# Designing a nanobody against a bacterial aldolase

The target is 4-hydroxy-2-oxoglutarate aldolase from Lacticaseibacillus paracasei subsp. paracasei, possibly just one domain of it. The binding site combines strands with loops and mixes charged and nonpolar side chains. Every structure and binding effect described here comes from computation rather than experiment.

Target sequence: MELSEYPTFTVIMRGYTPDQADAIMQAMAGFEDQFGVEVTMNTPHALDIIENGNAQYGDKLKIGAGTVLTLDEAKDAIGKGAKFILSPIEFTDDIFAYAKAHKGHHSAGCHVANRSAYHVR

Starting nanobody: EVQLVESGGGLVQPGGSLRLSCTASGMIEILLAWGWYRQAPGNQRELAATIESDGNTIYADSVKGRFTISRDKNTVYLQMNSLKPEDTAVYYCHLLVEDPDFDAAFYWGQGTQVTVSS

Predicted complex (target, then binder):
Amino acid sequence: MELSEYPTFTVIMRGYTPDQADAIMQAMAGFEDQFGVEVTMNTPHALDIIENGNAQYGDKLKIGAGTVLTLDEAKDAIGKGAKFILSPIEFTDDIFAYAKAHKGHHSAGCHVANRSAYHVR
Amino acid sequence: EVQLVESGGGLVQPGGSLRLSCTASGMIEILLAWGWYRQAPGNQRELAATIESDGNTIYADSVKGRFTISRDKNTVYLQMNSLKPEDTAVYYCHLLVEDPDFDAAFYWGQGTQVTVSS
Repeated sequence: MELSEYPTFTVIMRGYTPDQADAIMQAMAGFEDQFGVEVTMNTPHALDIIENGNAQYGDKLKIGAGTVLTLDEAKDAIGKGAKFILSPIEFTDDIFAYAKAHKGHHSAGCHVANRSAYHVR
Repeated sequence: EVQLVESGGGLVQPGGSLRLSCTASGMIEILLAWGWYRQAPGNQRELAATIESDGNTIYADSVKGRFTISRDKNTVYLQMNSLKPEDTAVYYCHLLVEDPDFDAAFYWGQGTQVTVSS
């Protein structure tokens, strides 16, 4: 995992239609080294947006999933080619294990949290 | 490193209100989520409410419509209205951030007791 492989910022895409998401990703042209895209899992058609976005823009644009709350959502997003997953809650051990097992898709390296560090604070 | 300072807990009658506050000291470079978990005696710690960096809110079903989470720069608030005895718990502030190595880091408050009793 290298920091240079991931953008400094993400554009959060929550609740956009597939057409709106496509327009935003098309407009990202020329900015892909600084900006990635995070499709939130509570967005209708989120998996289609991730899959189609990767097919069209994925060579340059890092497309990931946000608001990943369950293992099934993590599996679905990674299966559609998400390069990273983000969650508003602690990743559970099963999500860590799944993401780690699939790090050839670059999703495992940016989503692993050390669960033991959180019990003391 | 971030330190969390919680306040606002206490004893209240059913139907009453409390406002929890959690202030972060230190630098928050990339916020992912900030909110509260709660733990009643004999139960596992559970999410009560959290707010994501873009303002999206997530609530446990048991508190929807009664609790409101909001954020002001380096403080997150939980307004708890129409409190019920089943809301009795220790409430823990939880801050999720992304560190420079692109890993998530979690911070927990020490907890504040909320007791709803007649």

Numbering is sequential along each chain, not an antibody scheme. Mutations are always in the nanobody, and each variant is compared with the parent sequence, the best design so far.

## CDR2 and the CDR3 loop

What do Asp54→Tyr, Phe102→Tyr and Ala105→Ile do?

Result: Predicted affinity falls sharply, and no reliable complex emerges. In CDR2, the parent's Asp54 forms a salt bridge with target Arg14 and rests against target Ile12. Tyrosine lacks the charge for that bridge, a plausible cause, since the two CDR3 positions had little contact to lose.

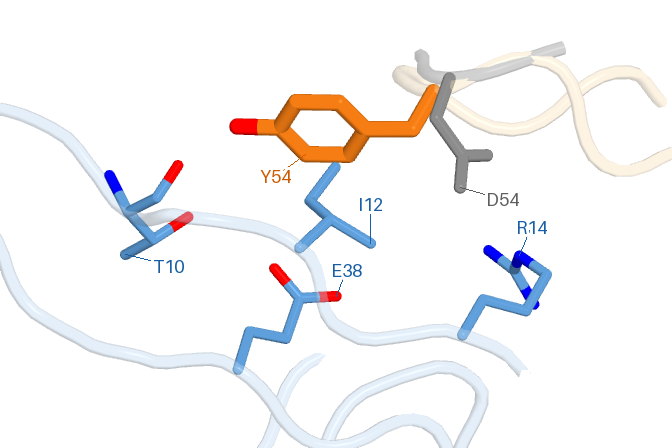
Asp54→Tyr overlaid on the parent pose near target Ile12 and Arg14, with the old side chain gray, the new one orange and target residues blue. Each close-up shows one of several predicted models, with close polar atoms joined by dashes; the text counts only contacts that most of the models share.

How do Asp54→Pro, Ile58→Leu and Phe106→Trp fare?

Result: Predicted affinity is far lower, with no trustworthy pose. Proline cannot form the salt bridge. The other mutations reshape Ile58, which touches target Leu69 and Pro88, and Phe106, which lies against target Glu90.

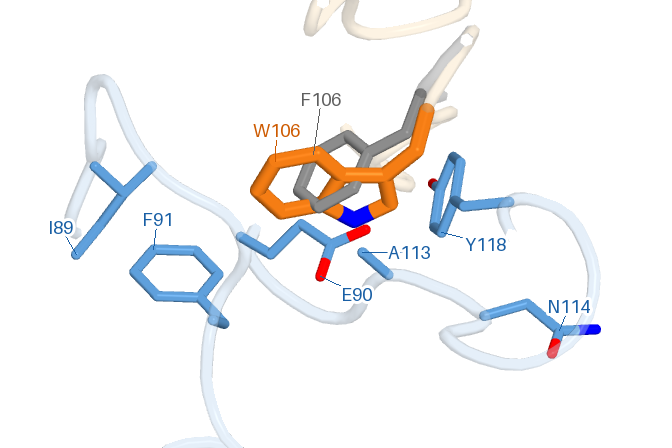
Phe106→Trp overlaid on the parent pose near target Glu90 and Tyr118.

What about Phe102→His, Ala105→Pro and Phe106→Tyr, all in CDR3?

Result: The set is predicted to be neutral, so the parent stays. The nanobody repositions: residue 102 trades glancing contacts with target Tyr6, Pro7 and His111 for one with Leu3, while residue 106 moves from target Glu90 to Val112.

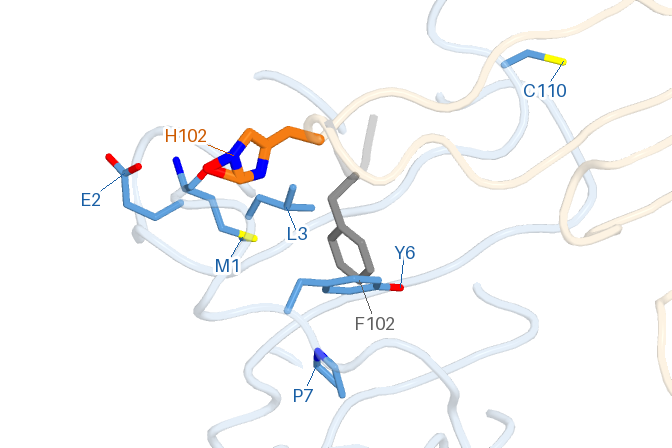
Phe102→His near target Leu3, Tyr6 and Pro7.

What follows from Trp34→Met, Asp54→Gly and Ala105→Lys?

Result: The variant is predicted to be strongly deleterious, and its placement is uncertain. Glycine removes the side chain that meets target Arg14 and Ile12. Trp34 has no steady target contact but may support the nanobody's fold.

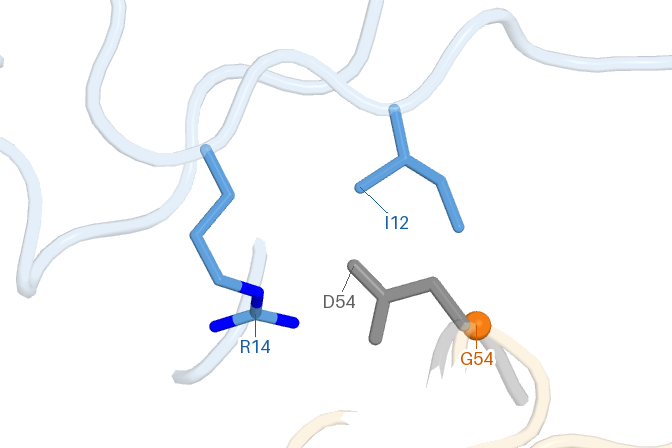
Asp54→Gly overlaid on the parent pose near target Ile12 and Arg14.

How does Asp54→Glu perform with Ile58→Gln and Ala105→Leu?

Result: Predicted affinity drops steeply, without a dependable pose. Glutamate keeps the charge but is longer, so geometry may matter at target Arg14. Alternatively, polar glutamine may suit target Leu69 and Pro88 poorly.

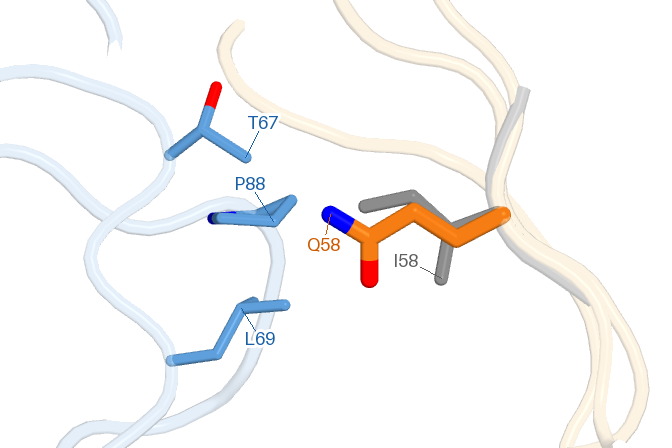
Ile58→Gln overlaid on the parent pose near target Leu69 and Pro88.

What happens with Asn56→Asp, Leu96→Asn and Ala105→Trp?

Result: Predicted affinity is much lower, and the complex is unresolved. An acid might seem a good partner for target Arg14, which Asn56 touches, but Glu52 and Asp54 already pair with it. Meanwhile, Leu96's nonpolar contact with target Pro88 is handed to a polar amide.

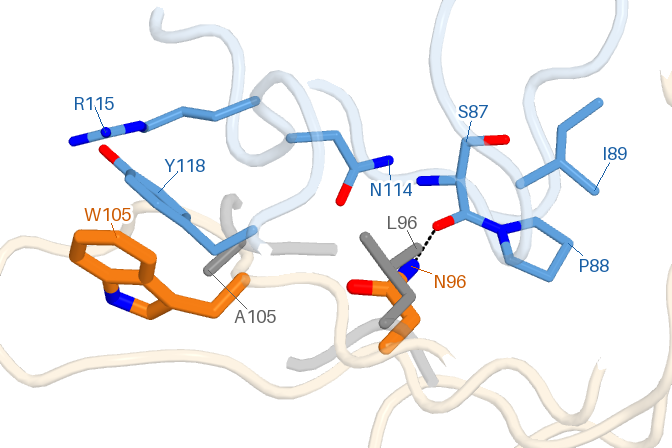
Leu96→Asn and Ala105→Trp near target Pro88, Arg115 and Tyr118.

What is the effect of Glu98→His, Asp101→Met and Phe102→Trp in CDR3?

Result: Predicted affinity rises, and this variant becomes the parent sequence. The binding orientation adjusts. Where Phe102 only grazed the target, Trp102 nestles against target Tyr6, Pro7 and Phe84 and hydrogen-bonds to the Pro7 backbone. Its larger ring and NH group probably help, though the mutation is not tested alone. His98 and Met101 replace acids that had no steady contact, and brush target Thr8 and Leu3 respectively.

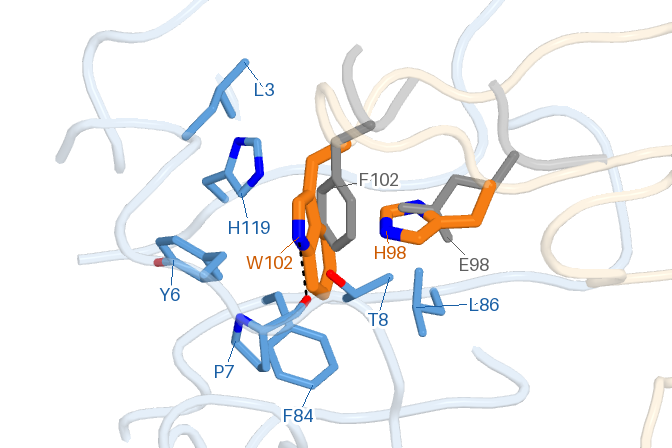
Phe102→Trp and Glu98→His near target Tyr6, Pro7, Thr8 and Phe84.

## Around target Arg14, Pro88 and Phe84

How does this parent respond to Asp54→Ser, Asp99→Trp and Phe106→Gly?

Result: Predicted affinity plunges, leaving no credible pose. Serine cannot make a salt bridge to target Arg14, and glycine removes the ring beside target Glu90. Asp99 had no steady contact.

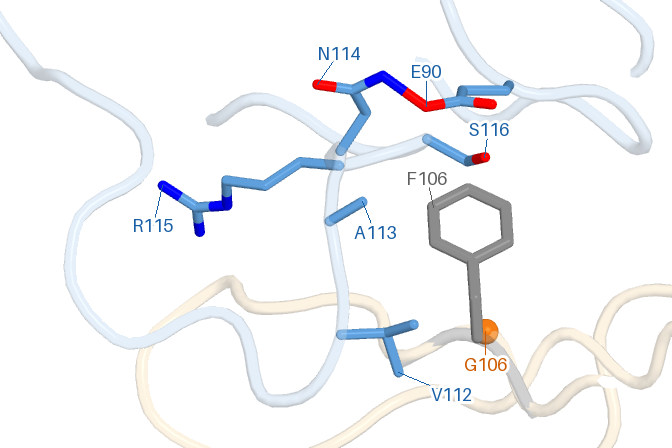
Phe106→Gly overlaid on the parent pose near target Glu90 and Val112.

What do Ile30→Asp, Leu96→Ala and Trp102→Val change?

Result: Predicted affinity is lower. Asp30 in CDR1 only skims target Phe9, which Ile30 lay against. Ala96 loses target Pro88 and Ser116, and Val102 loses tryptophan's packing and hydrogen bond. The smaller side chains apparently cannot reach.

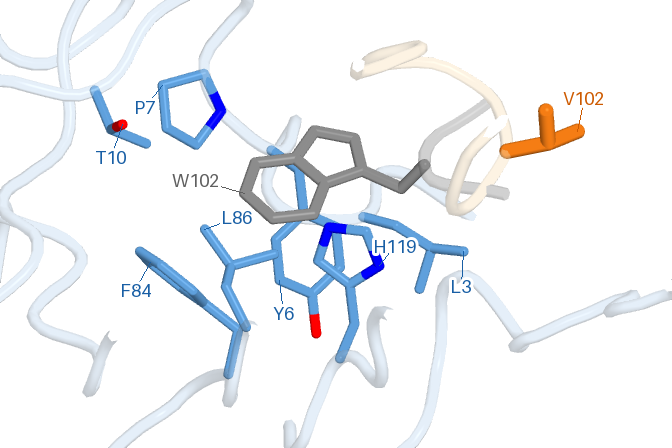
Trp102→Val near target Tyr6, Pro7 and Phe84.

Where do Glu52→Leu, Leu96→Asn and Asp103→Glu lead?

Result: They are predicted to be highly deleterious, with no convincing complex. Glu52 in CDR2 forms a salt bridge with target Arg14, hydrogen-bonds to Thr67 and touches Pro88. Leucine can make neither polar interaction, and position 96 again turns polar.

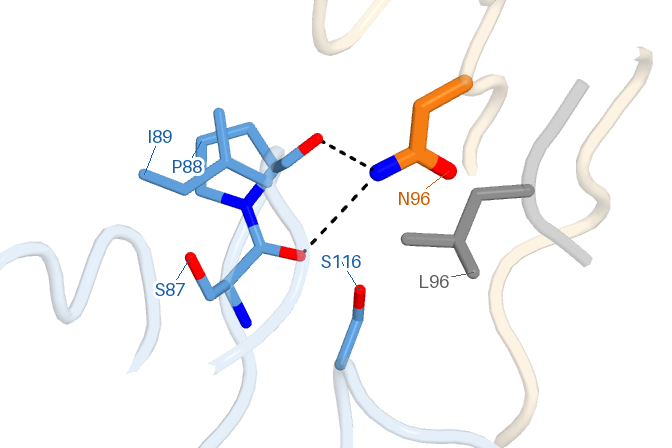
Leu96→Asn near target Pro88 and Ser116.

What about Leu32→Gln, Asn56→His and Leu96→Phe?

Result: Predicted affinity is essentially unchanged, and the parent is kept. Despite some repositioning, residue 32 still grazes target Leu86, His56 stays against target Arg14, and Phe96 keeps target Pro88 while losing Ser116. Rings seem tolerated at 56 and 96.

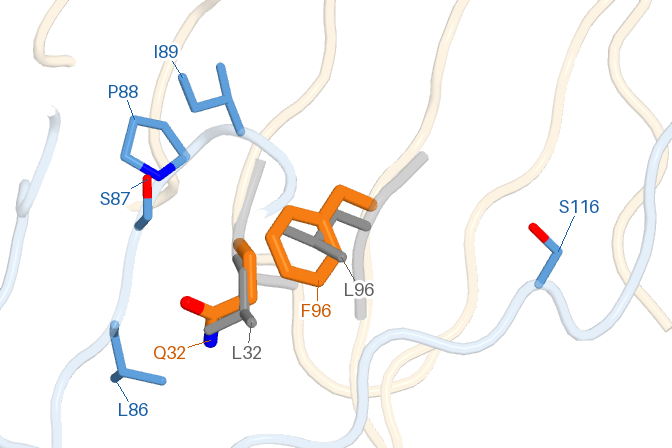
Leu96→Phe and Leu32→Gln near target Leu86 and Pro88.

How do Glu52→Asp, Asp103→Ser and Phe106→Tyr compare?

Result: Predicted affinity is far lower, and the pose is unreliable. Tyr106 was tolerated earlier and Asp103 has no steady contact, so suspicion falls on position 52. Aspartate may be too short to engage both target Arg14 and Thr67.

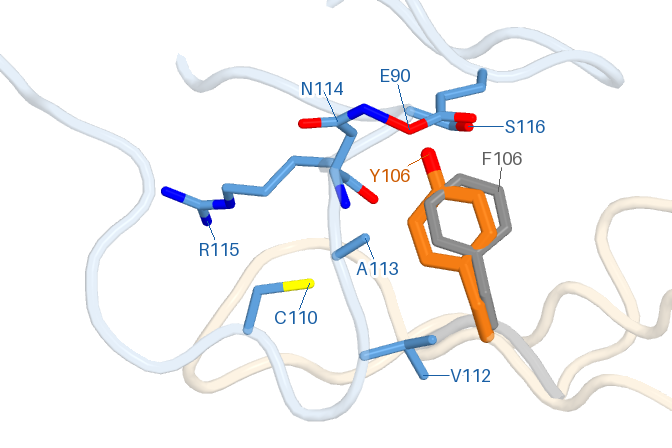
Phe106→Tyr overlaid on the parent pose near target Glu90 and Val112.

What comes of Asp54→Asn, Asp103→Pro and Tyr107→Phe?

Result: Predicted affinity falls heavily, with no settled placement. Asparagine keeps aspartate's shape without the charge that pairs with target Arg14. Neither CDR3 residue had a steady contact, although proline could distort the loop.

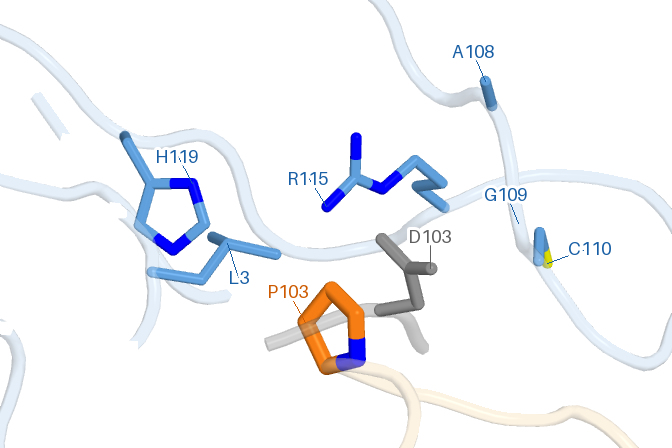
Asp103→Pro overlaid on the parent pose near target Cys110 and Arg115.

And Leu32→Asn, Asn56→Arg and Asp103→Leu?

Result: The trio is predicted to be very deleterious, yielding no dependable complex. Positions 32 and 103 had little contact, whereas Arg56 would put a positive charge beside target Arg14 and may repel it.

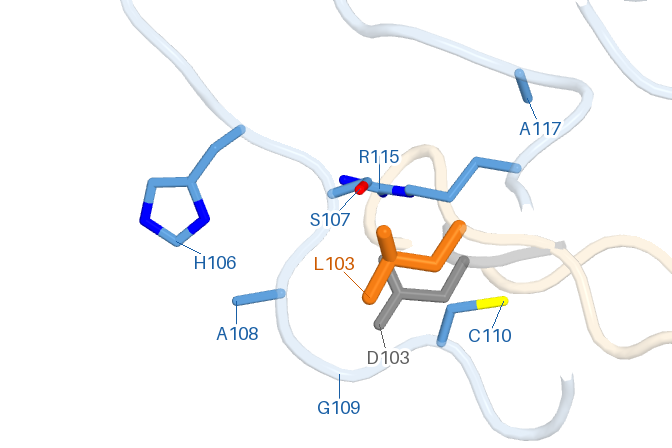
Asp103→Leu overlaid on the parent pose near target Cys110 and Arg115.

What do Ile58→Tyr, Trp102→Phe and Ala104→Ser produce?

Result: Predicted affinity is much lower, and the pose is in doubt. Phenylalanine cannot hydrogen-bond to the target Pro7 backbone, yet the starting design docked with it. Added bulk at 58, or a hydroxyl where Ala104 meets target Arg115 and Ser116, may therefore contribute.

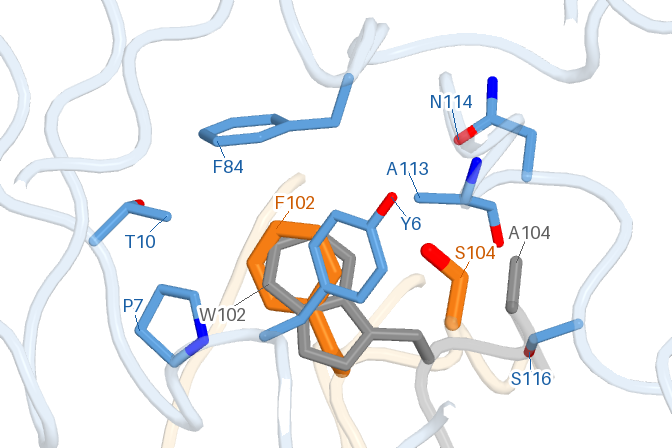
Trp102→Phe and Ala104→Ser near target Pro7, Phe84 and Ser116.

How do Glu52→Arg, Asp54→Thr and Phe106→Trp behave?

Result: Predicted affinity collapses, with no reliable docking. Both acids that pair with target Arg14 are gone, one replaced by a potentially repulsive charge. This obscures any effect of the larger ring at 106.

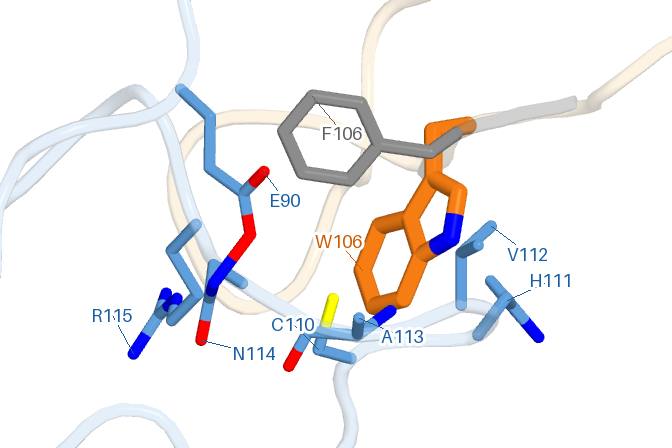
Phe106→Trp overlaid on the parent pose near target Glu90 and Val112.

What happens with Ala33→Ile, Ala105→Lys and Phe106→His?

Result: Predicted affinity declines sharply, and no clear pose remains. Ala33 in CDR1 sits against target Pro88, where isoleucine may not fit. Changing Phe106's contact with target Glu90, or adding a charge next to it, could also matter.

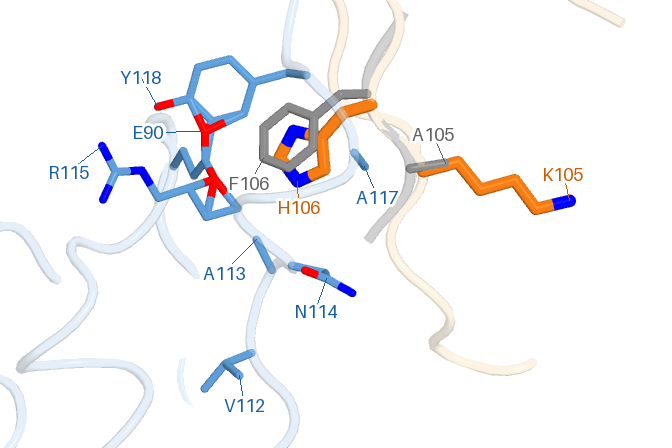
Phe106→His and Ala105→Lys near target Glu90 and Arg115.

What is the effect of Thr50→Ile, Asn56→Trp and Pro100→Arg?

Result: Predicted affinity is higher, making this the new parent sequence. With the nanobody reseated, Ile50 presses against target Pro88, which threonine only brushed. Trp56 keeps the contact with target Arg14, possibly adding a cation–π interaction. Arg100 reaches target Thr8, where proline had no steady contact. Any of these could account for the gain.

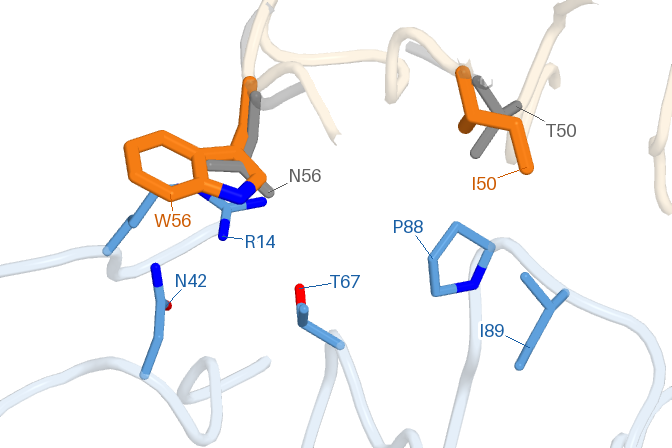
Asn56→Trp and Thr50→Ile near target Arg14 and Pro88.

## The whole interface

The best design carries Thr50→Ile, Asn56→Trp, Glu98→His, Pro100→Arg, Asp101→Met and Phe102→Trp. Its predicted affinity is far higher than at the start, though confidence in the modelled interface is moderate.

Final nanobody: EVQLVESGGGLVQPGGSLRLSCTASGMIEILLAWGWYRQAPGNQRELAAIIESDGWTIYADSVKGRFTISRDKNTVYLQMNSLKPEDTAVYYCHLLVHDRMWDAAFYWGQGTQVTVSS

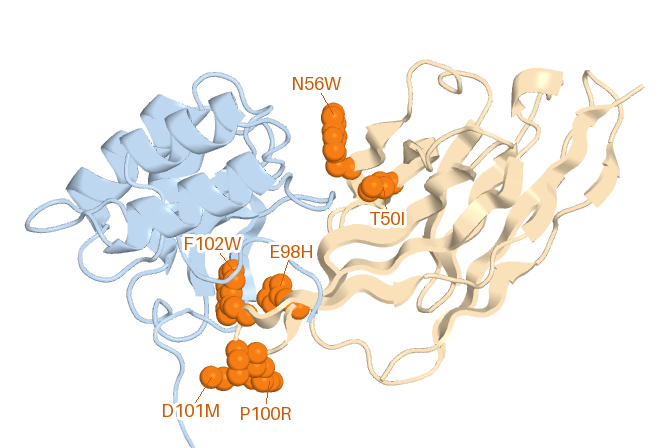
The final complex, with the target pale blue, the nanobody pale orange and side chains that differ from the start as orange spheres.

Because mutations always come in groups, preferences at single positions are inferences. Around target Arg14, the predictions favor keeping Glu52 and Asp54, even though Glu52 ends up near the like-charged target Glu38. Every variant altering either acid fares far worse, including swaps for the other acid. Nearby, position 56 seems to suit an uncharged side chain, particularly tryptophan.

At target Pro88, the predictions favor nonpolar partners: a small Ala33, Ile50, and leucine or phenylalanine at 96, with Ile58 left alone. In CDR3, they favor Trp102, which finally lies against target Tyr6, Thr10, Phe84 and Leu86 and hydrogen-bonds to the Pro7 backbone. Phe106 rests against target Glu90 and Tyr118, while Ile30 and Arg100 meet target Thr8.

The changes to avoid, on these predictions, are replacing either CDR2 acid, charging position 56, enlarging 33, making 96 small or polar, and shrinking Trp102.